# Side-chain replacements in a minibinder for ribosomal protein L1

The binder covered a mixed surface on 50S ribosomal protein L1 from Bacteroidota. Strands supplied a tyrosine and several polar side chains, loops exposed hydrophobic residues and backbone groups, and a helix contributed acidic residues.

Target sequence: MDKFKNAEFTVAPQKKLKTISADFKKAFNLSLVFYKGVQIADGNLTLAALNKKTSKDVKTNAAGIKIKASMKVGEAEKLFDEAFGVTVQIKDFAGSKLVPNGITIGQAARGEY

Starting binder, 79 residues: SEEERREARAFVRQIRFLLREPEPDYDKIFIEVAHFLGERGSPLARRLAAFRRRYGKEGGKRHPPEFMRLIREALRELQ

Predicted structure:
């Protein structure tokens, strides 16, 4: 039984990055890491605040984004970039290993890579 | 330290695995390598960050020899 089959995660821009990462870990058993350039962003920032610190000129998505277990890892990372101009990387539960872009979040959550 | 060497070797193995994928995400790999070096105080981290600022997210695809030179130098430093 795939316990992540119907799991989904909605990101509100007013939440702190550390809260978003904790919620993501609860939903998918994976680490969601936010970057500012090549450094890990301060977890006390909100997603909206990090968006304002990016070099992207236009940020229009105030409604947030929805991440589903059926999405590929790379697609989910791309949604953050497209919606907020922020770079994220999905890592294993411990936060030590990147997961491949070509597998689904569900596969990554189950360690199927 | 011995723990730091062990972590660096594990990191190098991970990066090499990701580089062997059919369509590697070069920017994802580059950011992670730059961050790992930066946490260790390596001045090479600044060179990687500068490459990304100059050429953007597509730098690895548009400038493969320079990208690979930087990545190989990073992996060599960590071994």
């Amino acid at each position: 039984m795939d316990k992540f089959k119907n799991a989904e995660f909605t990101v509100a821009p007013q939440k702190k990055l550390k809260t978003i990462s904790a919620d993501f870990k609860k939903a998918f058993n994976l680490s969601l890491v936010f970057y500012k350039g090549v450094q890990i962003a301060d977890g006390n920032l909100t997603l909206a605040a990090l968006n304002k610190k990016t070099s992207k000129d236009v940020k229009t998505n105030a409604a947030g984004i929805k991440i589903k277990a059926s999405m590929k890892v790379g697609e989910a990372e791309k949604l953050f970039d497209e919606a907020f101009g922020v770079t994220v990387q999905i890592k294993d539960f411990a936060g030590s290993k990147l997961v491949p872009n070509g597998i689904t979040i569900g596969q990554a959550a189950r360690g199927e890579y | 330290s011995e723990e730091e060497r062990r972590e660096a070797r594990a990191f190098v193995r991970q990066i090499r695995f990701l580089l062997r994928e059919p369509e590697p995400d070069y920017d994802k790999i580059f950011i992670e390598v730059a961050h790992f070096l930066g946490e260790r105080g390596s001045p090479l981290a600044r060179r990687l960050a500068a490459f990304r600022r100059r050429y953007g997210k597509e730098g690895g695809k548009r400038h493969p020899p320079e990208f690979m030179r930087l990545i190989r130098e990073a992996l060599r430093e960590l071994q």

Nothing was measured in a laboratory; all structures and outcomes were computed. Each variant was made from the best design so far, called the reference, and compared with it.

## 1. A34→I

Binder A34, in helix 2, rested against target V38. Replacing it with isoleucine pushed predicted binding downward. I34 still touched V38, but binder H35 lost contact with target Y35. The branched side chain may have been too bulky for so close an approach.

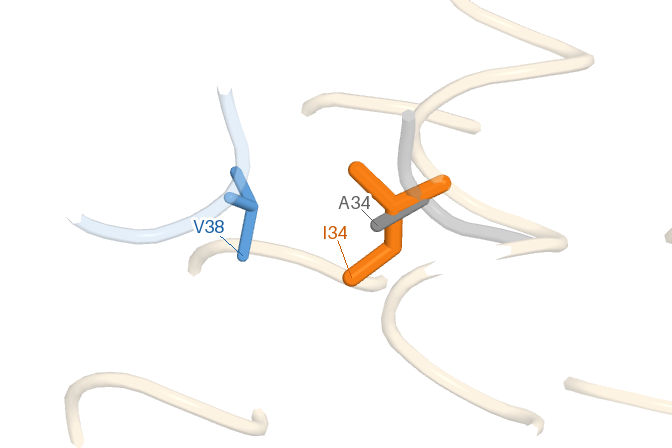
A34→I beside target V38, with the old side chain gray, the new one orange and the target blue. These views use one predicted model apiece and draw its polar contacts as dashes; the description keeps to bonds found in a majority of the models.

## 2. I31→L

Binder I31, also in helix 2, lay against target Y35 and V38. The computed verdict on leucine was unfavorable. L31 kept both partners and binder R52 reached V38, but binder E32 and H35 lost their contacts with Y35, and binder A34 left V38. Since these isomers are equally large, shape probably mattered.

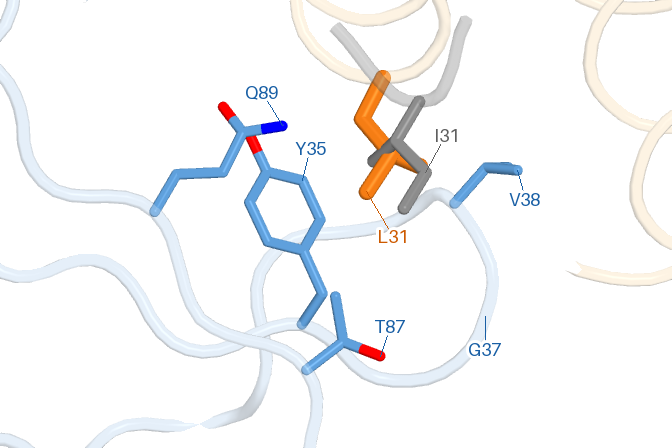
I31→L with target Y35, G37, V38, T87 and Q89.

## 3. K57→L

Binder K57, in a loop, formed a salt bridge with target D81. Leucine seemed neutral for predicted binding and was not retained. L57 had no stable partner, and binder K28 lost some contacts, while binder F17, L18 and E21 settled against target P100. These changes may have offset one another.

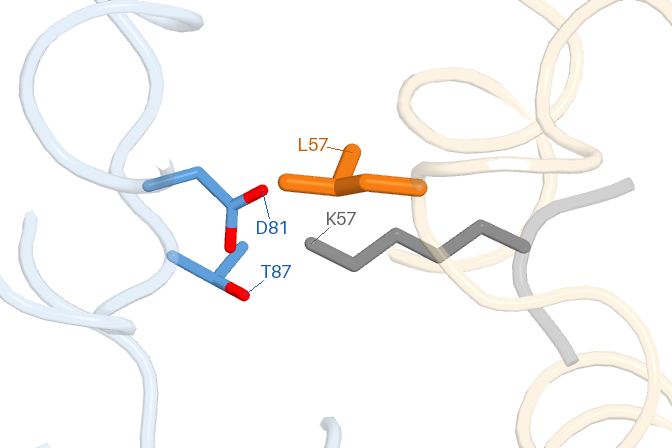
K57→L with target D81 and T87.

## 4. Q14→K

In helix 1, binder Q14 touched target K97 and hydrogen-bonded to the backbone of target L98. In the model, lysine left the binder far worse at binding. No reliable arrangement of the complex emerged. A positive charge beside K97, in place of a neutral hydrogen-bonding amide, was a plausible cause.

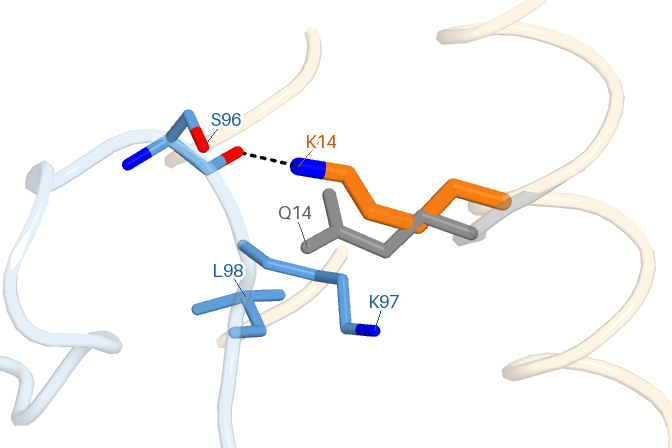
Q14→K with target S96, K97 and L98.

## 5. I31→S + E32→T + K57→N

Binder I31 contacted target Y35 and V38, and binder K57 paired with target D81. Binder E32, in helix 2, hydrogen-bonded to Y35, formed a salt bridge with target K91 and touched target L98. The variant was predicted to lose much of its affinity, and its placement was uncertain. Removing a hydrophobic contact and both charges probably contributed, but no single replacement could be blamed.

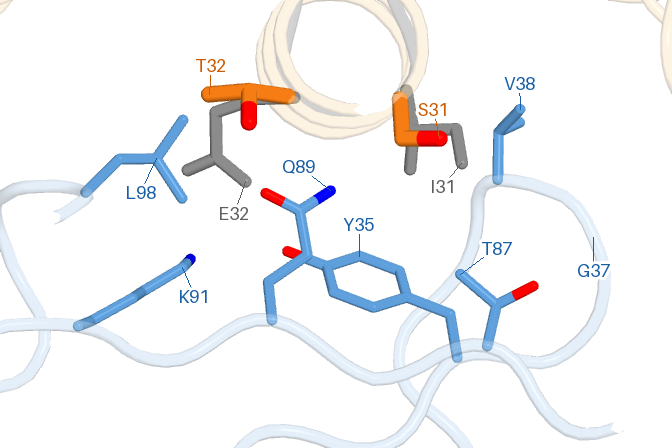
I31→S + E32→T laid onto the reference pose, with target Y35, V38, K91 and L98 among the residues drawn.

## 6. I31→W

Tryptophan replaced binder I31, the neighbor of target Y35 and V38. Predicted binding fell steeply, and the binder could not be placed with confidence. The large indole ring probably did not fit a site where even leucine had been unfavorable.

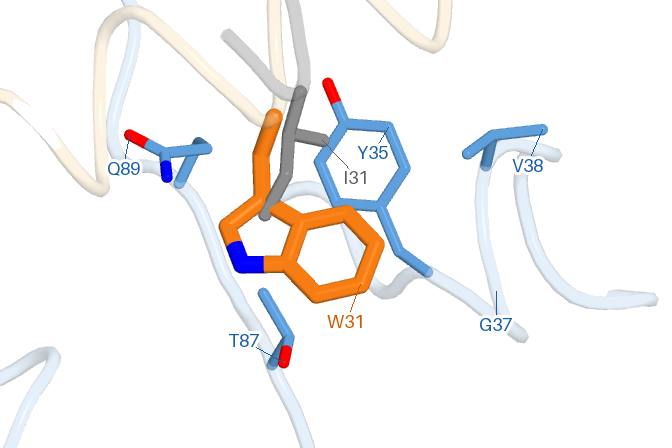
I31→W with target Y35, G37, V38, T87 and Q89.

## 7. A34→M

Binder A34, against target V38, became methionine. The prediction judged this detrimental and gave no dependable pose. Methionine is flexible and unbranched, so the result suggested that added size, shared with isoleucine, was the difficulty.

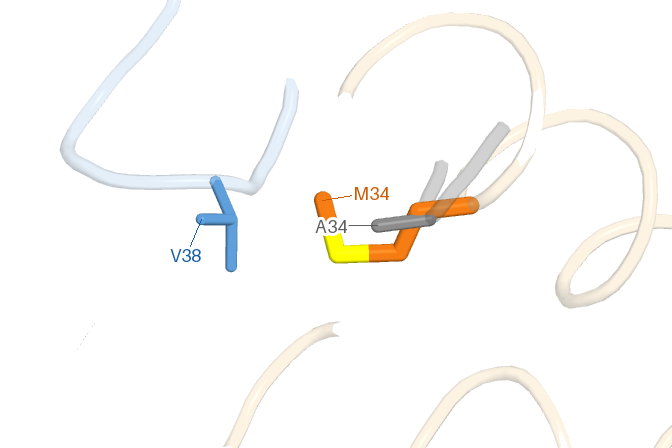
A34→M beside target V38.

## 8. E21→D

Binder E21, in the loop after helix 1, only grazed target P100. Aspartate appeared to make no difference to modelled binding, and the reference stood. D21 made no lasting target contact. Shortening the side chain while keeping its charge apparently sacrificed little.

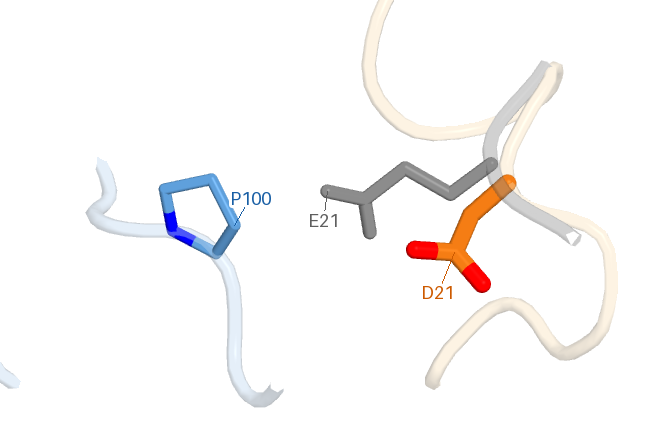
E21→D beside target P100.

## 9. K28→N

Binder K28, in helix 2, formed a salt bridge with target E77 and lay against target Q89 and L98. It hydrogen-bonded to target N101 and the backbone of target V99, while its own backbone bonded to Q89. As modelled, asparagine left the binder worse at binding. N28 kept the Q89 contacts and hydrogen-bonded to E77, but lost the rest. Lysine's reach and charge probably held this network together.

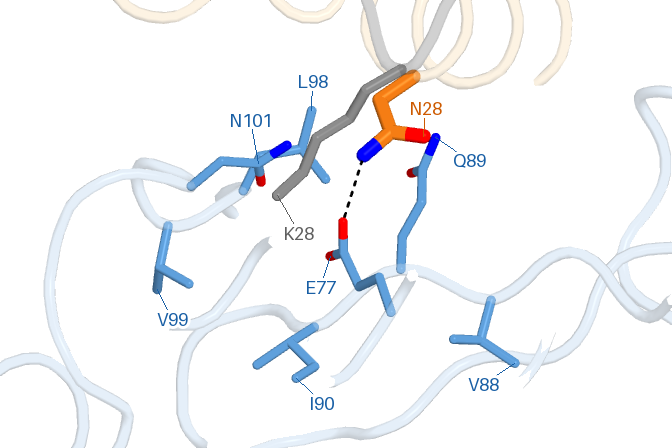
K28→N with target residues including E77, Q89, L98, V99 and N101.

## 10. K28→S + E32→G + A49→L

Binder K28 and E32 made salt bridges to target E77 and K91, respectively, while binder A49, in helix 3, brushed target V38. A large loss of affinity was predicted, with no trustworthy bound arrangement. Both bridging side chains were gone, and glycine tends to destabilize helices, but the three effects could not be separated.

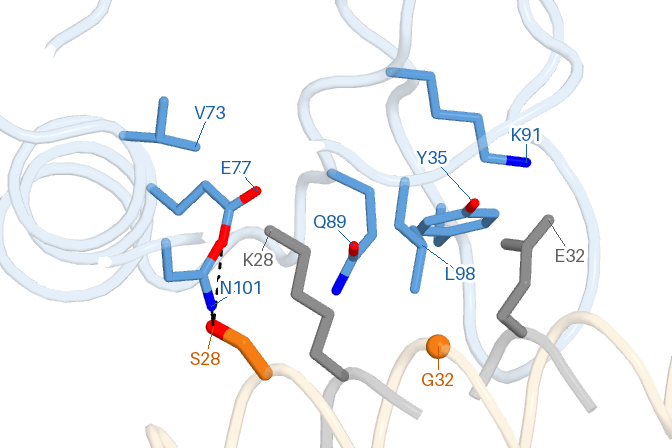
K28→S + E32→G with target residues including Y35, E77, Q89 and K91.

## 11. A34→L

Leucine took the place of binder A34 beside target V38. Computed binding moved downward. L34 touched V38 and binder K28 gained packing against target E77, but binder I31 lost its hold on V38. All three larger residues had now fared worse than alanine, consistent with limited room.

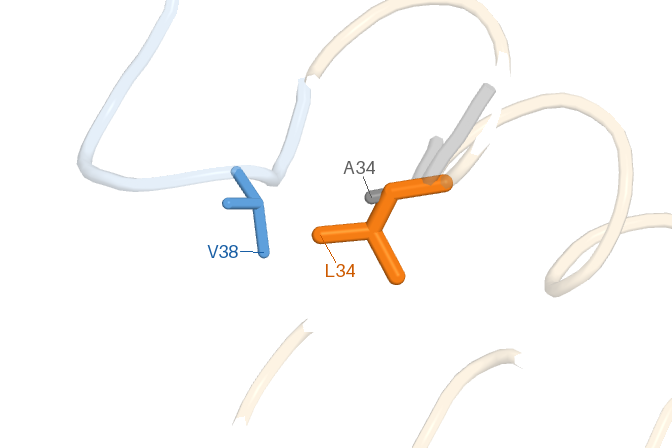
A34→L beside target V38.

## 12. K28→V

Valine replaced binder K28 amid target E77, Q89, L98, V99 and N101. The computed verdict was strongly detrimental, and the binder's position was unresolved. Valine's short, nonpolar side chain could not supply even the hydrogen bond that asparagine had made, which may explain the larger loss.

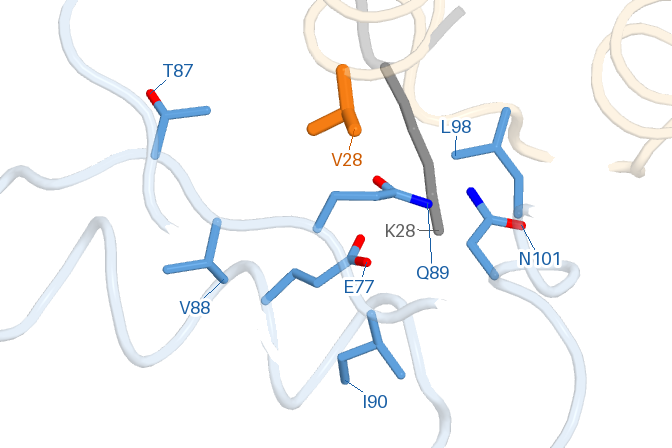
K28→V with target residues including E77, Q89, L98 and N101.

## 13. E21→Q

Binder E21, in marginal contact with target P100, became glutamine. This seemed to help predicted binding, and the variant became the reference. Q21 now rested on P100, as did binder F17 and L18. Removing the charge while keeping the length may have eased the approach to the nonpolar proline ring; the shorter, charged aspartate had offered no benefit.

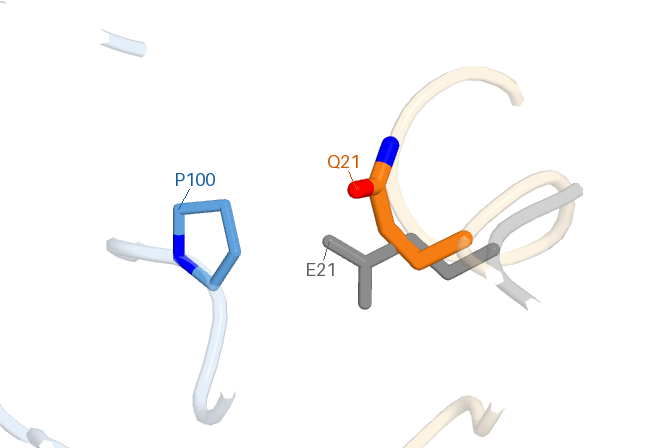
E21→Q beside target P100.

## 14. Q14→H

Histidine replaced binder Q14, which contacted target K97 and the backbone of target L98. In the model, binding was neither better nor worse, so glutamine stayed. H14 preserved both interactions and added packing against L98, while binder H35 lost target Y35. The imidazole ring could apparently stand in for the amide.

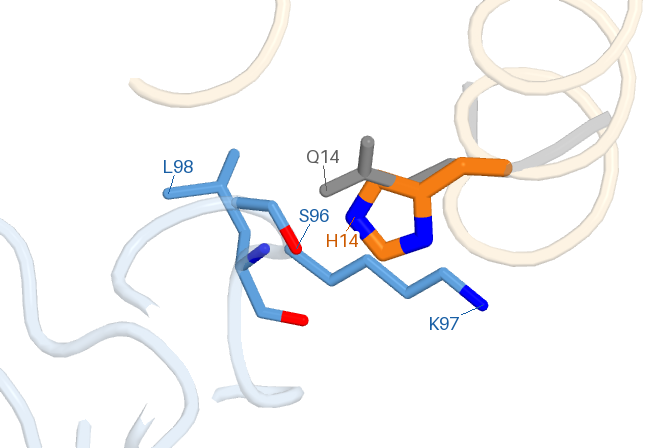
Q14→H with target S96, K97 and L98.

## 15. F11→L

Binder F11, in helix 1, had no persistent target contact. The leucine variant was expected to gain affinity and became the reference, retaining Q21. L11 made no steady contact either. However, binder Q14 added a hydrogen bond to the backbone of target S96, and binder R52 touched target V38 and hydrogen-bonded to target T87. Binder H35 lost target Y35. The benefit was presumably indirect, perhaps through altered packing between the helices.

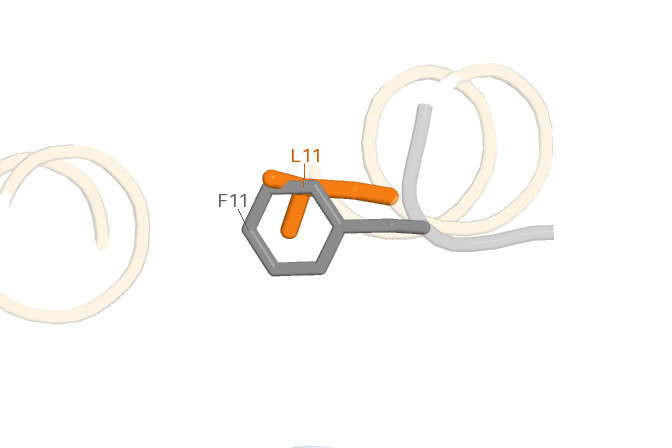
F11→L, with no target residue near enough to be drawn.

## 16. P64→E

Binder P64, in helix 4, had no stable partner on the target. Glutamate lowered predicted binding and was discarded. E64 also lacked a partner. Elsewhere, binder Q14, F17 and R52 lost contacts with target S96, Y113 and V38, respectively, while binder Q14 and K57 gained contacts with target L98 and T87. Proline may have helped set the binder's shape, but the contacts offered no direct explanation.

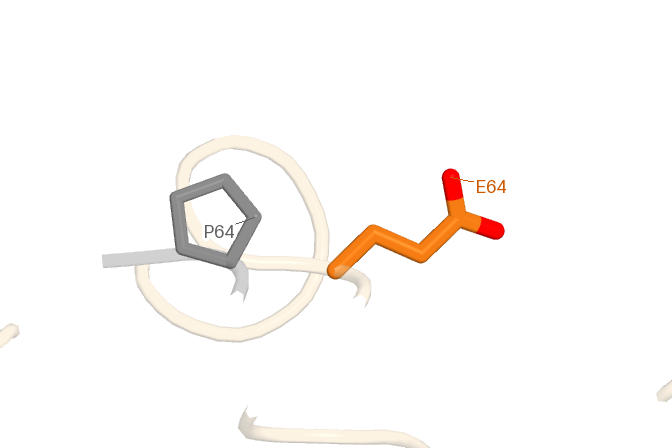
P64→E, with no target residue within drawing distance.

## 17. Q14→N + I15→M + F30→L

Binder Q14 touched target K97 and bonded to the backbones of target S96 and L98. Binder I15, in helix 1, and F30, in helix 2, had no steady target contacts. The combination was judged beneficial in the prediction, and all three replacements entered the reference.

N14 kept the K97 contact and the L98 hydrogen bond but not the bond to S96. Binder M15 and L30 just reached target L98 and V38, respectively, and binder R52 lost target V38 and T87. These contacts did not explain the gain, and no replacement could be credited alone.

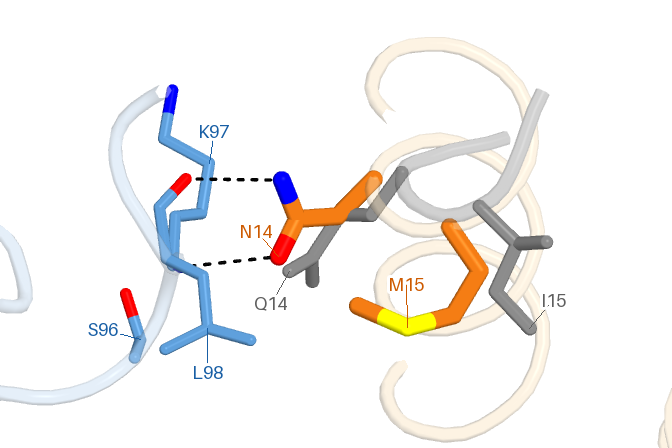
Q14→N + I15→M with target S96, K97 and L98.

## 18. N14→V

Binder N14 lay against target K97 and hydrogen-bonded to the backbone of target L98. Valine appeared to hurt modelled binding severely and was rejected. V14 still touched K97, but the hydrogen bond disappeared. Binder M15 gained packing on L98, while binder F17 and Q21 lost target Y113 and P100, respectively. Glutamine, histidine and asparagine had all made the L98 bond, so its loss was a likely cause.

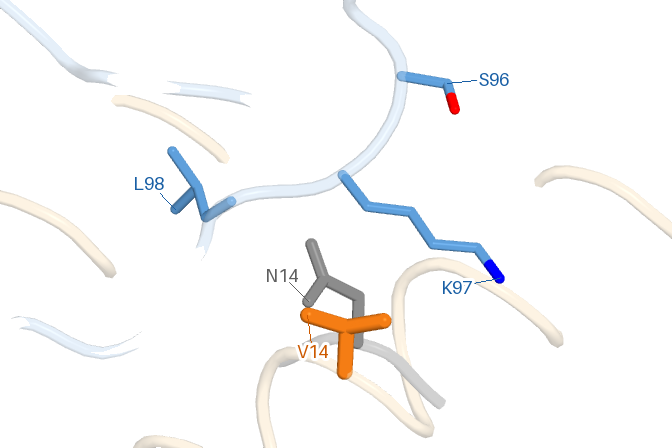
N14→V with target S96, K97 and L98.

## The resulting design and the target's preferences

The best design was variant 17, carrying F11→L + Q14→N + I15→M + E21→Q + F30→L. Its predicted binding was far better than that of the starting binder, and its interface was modelled with confidence.

Final sequence: SEEERREARALVRNMRFLLRQPEPDYDKILIEVAHFLGERGSPLARRLAAFRRRYGKEGGKRHPPEFMRLIREALRELQ

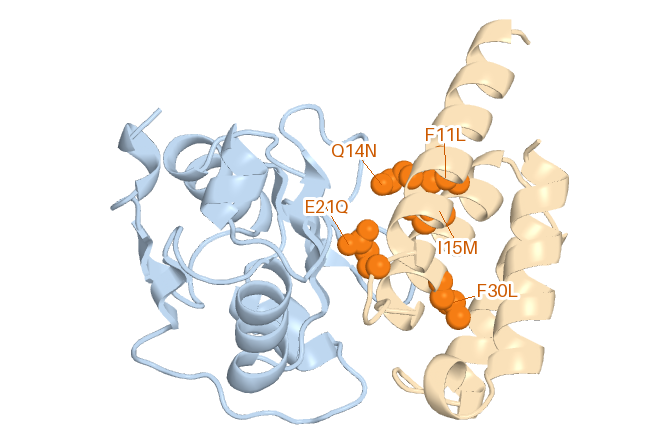
The whole final complex, with the target pale blue, the binder pale orange and the side chains that differ from the start as orange spheres.

The predictions favored keeping the contact face of binder helix 2 intact. Position 28 called for a long, positive lysine that could reach target E77, V99 and N101. Position 31 suited isoleucine against target Y35 and V38, and position 34 suited a small alanine. Binder E32 linked target Y35 and K91, although it was never tested alone. The salt bridge from binder K57 appeared dispensable.

Along the target loop containing L98 and P100, the predictions favored a neutral hydrogen-bonding side chain at binder position 14, whether asparagine, glutamine or histidine. They also favored glutamine at position 21, which joined the hydrophobic binder residues F17 and L18 around P100. Away from the contact surface, leucine was preferred to phenylalanine at binder position 11, and proline to glutamate at 64.

By the same predictions, the binder residues to avoid were lysine or valine at 14, shorter uncharged side chains at 28, leucine or tryptophan at 31, and bulky hydrophobic side chains at 34.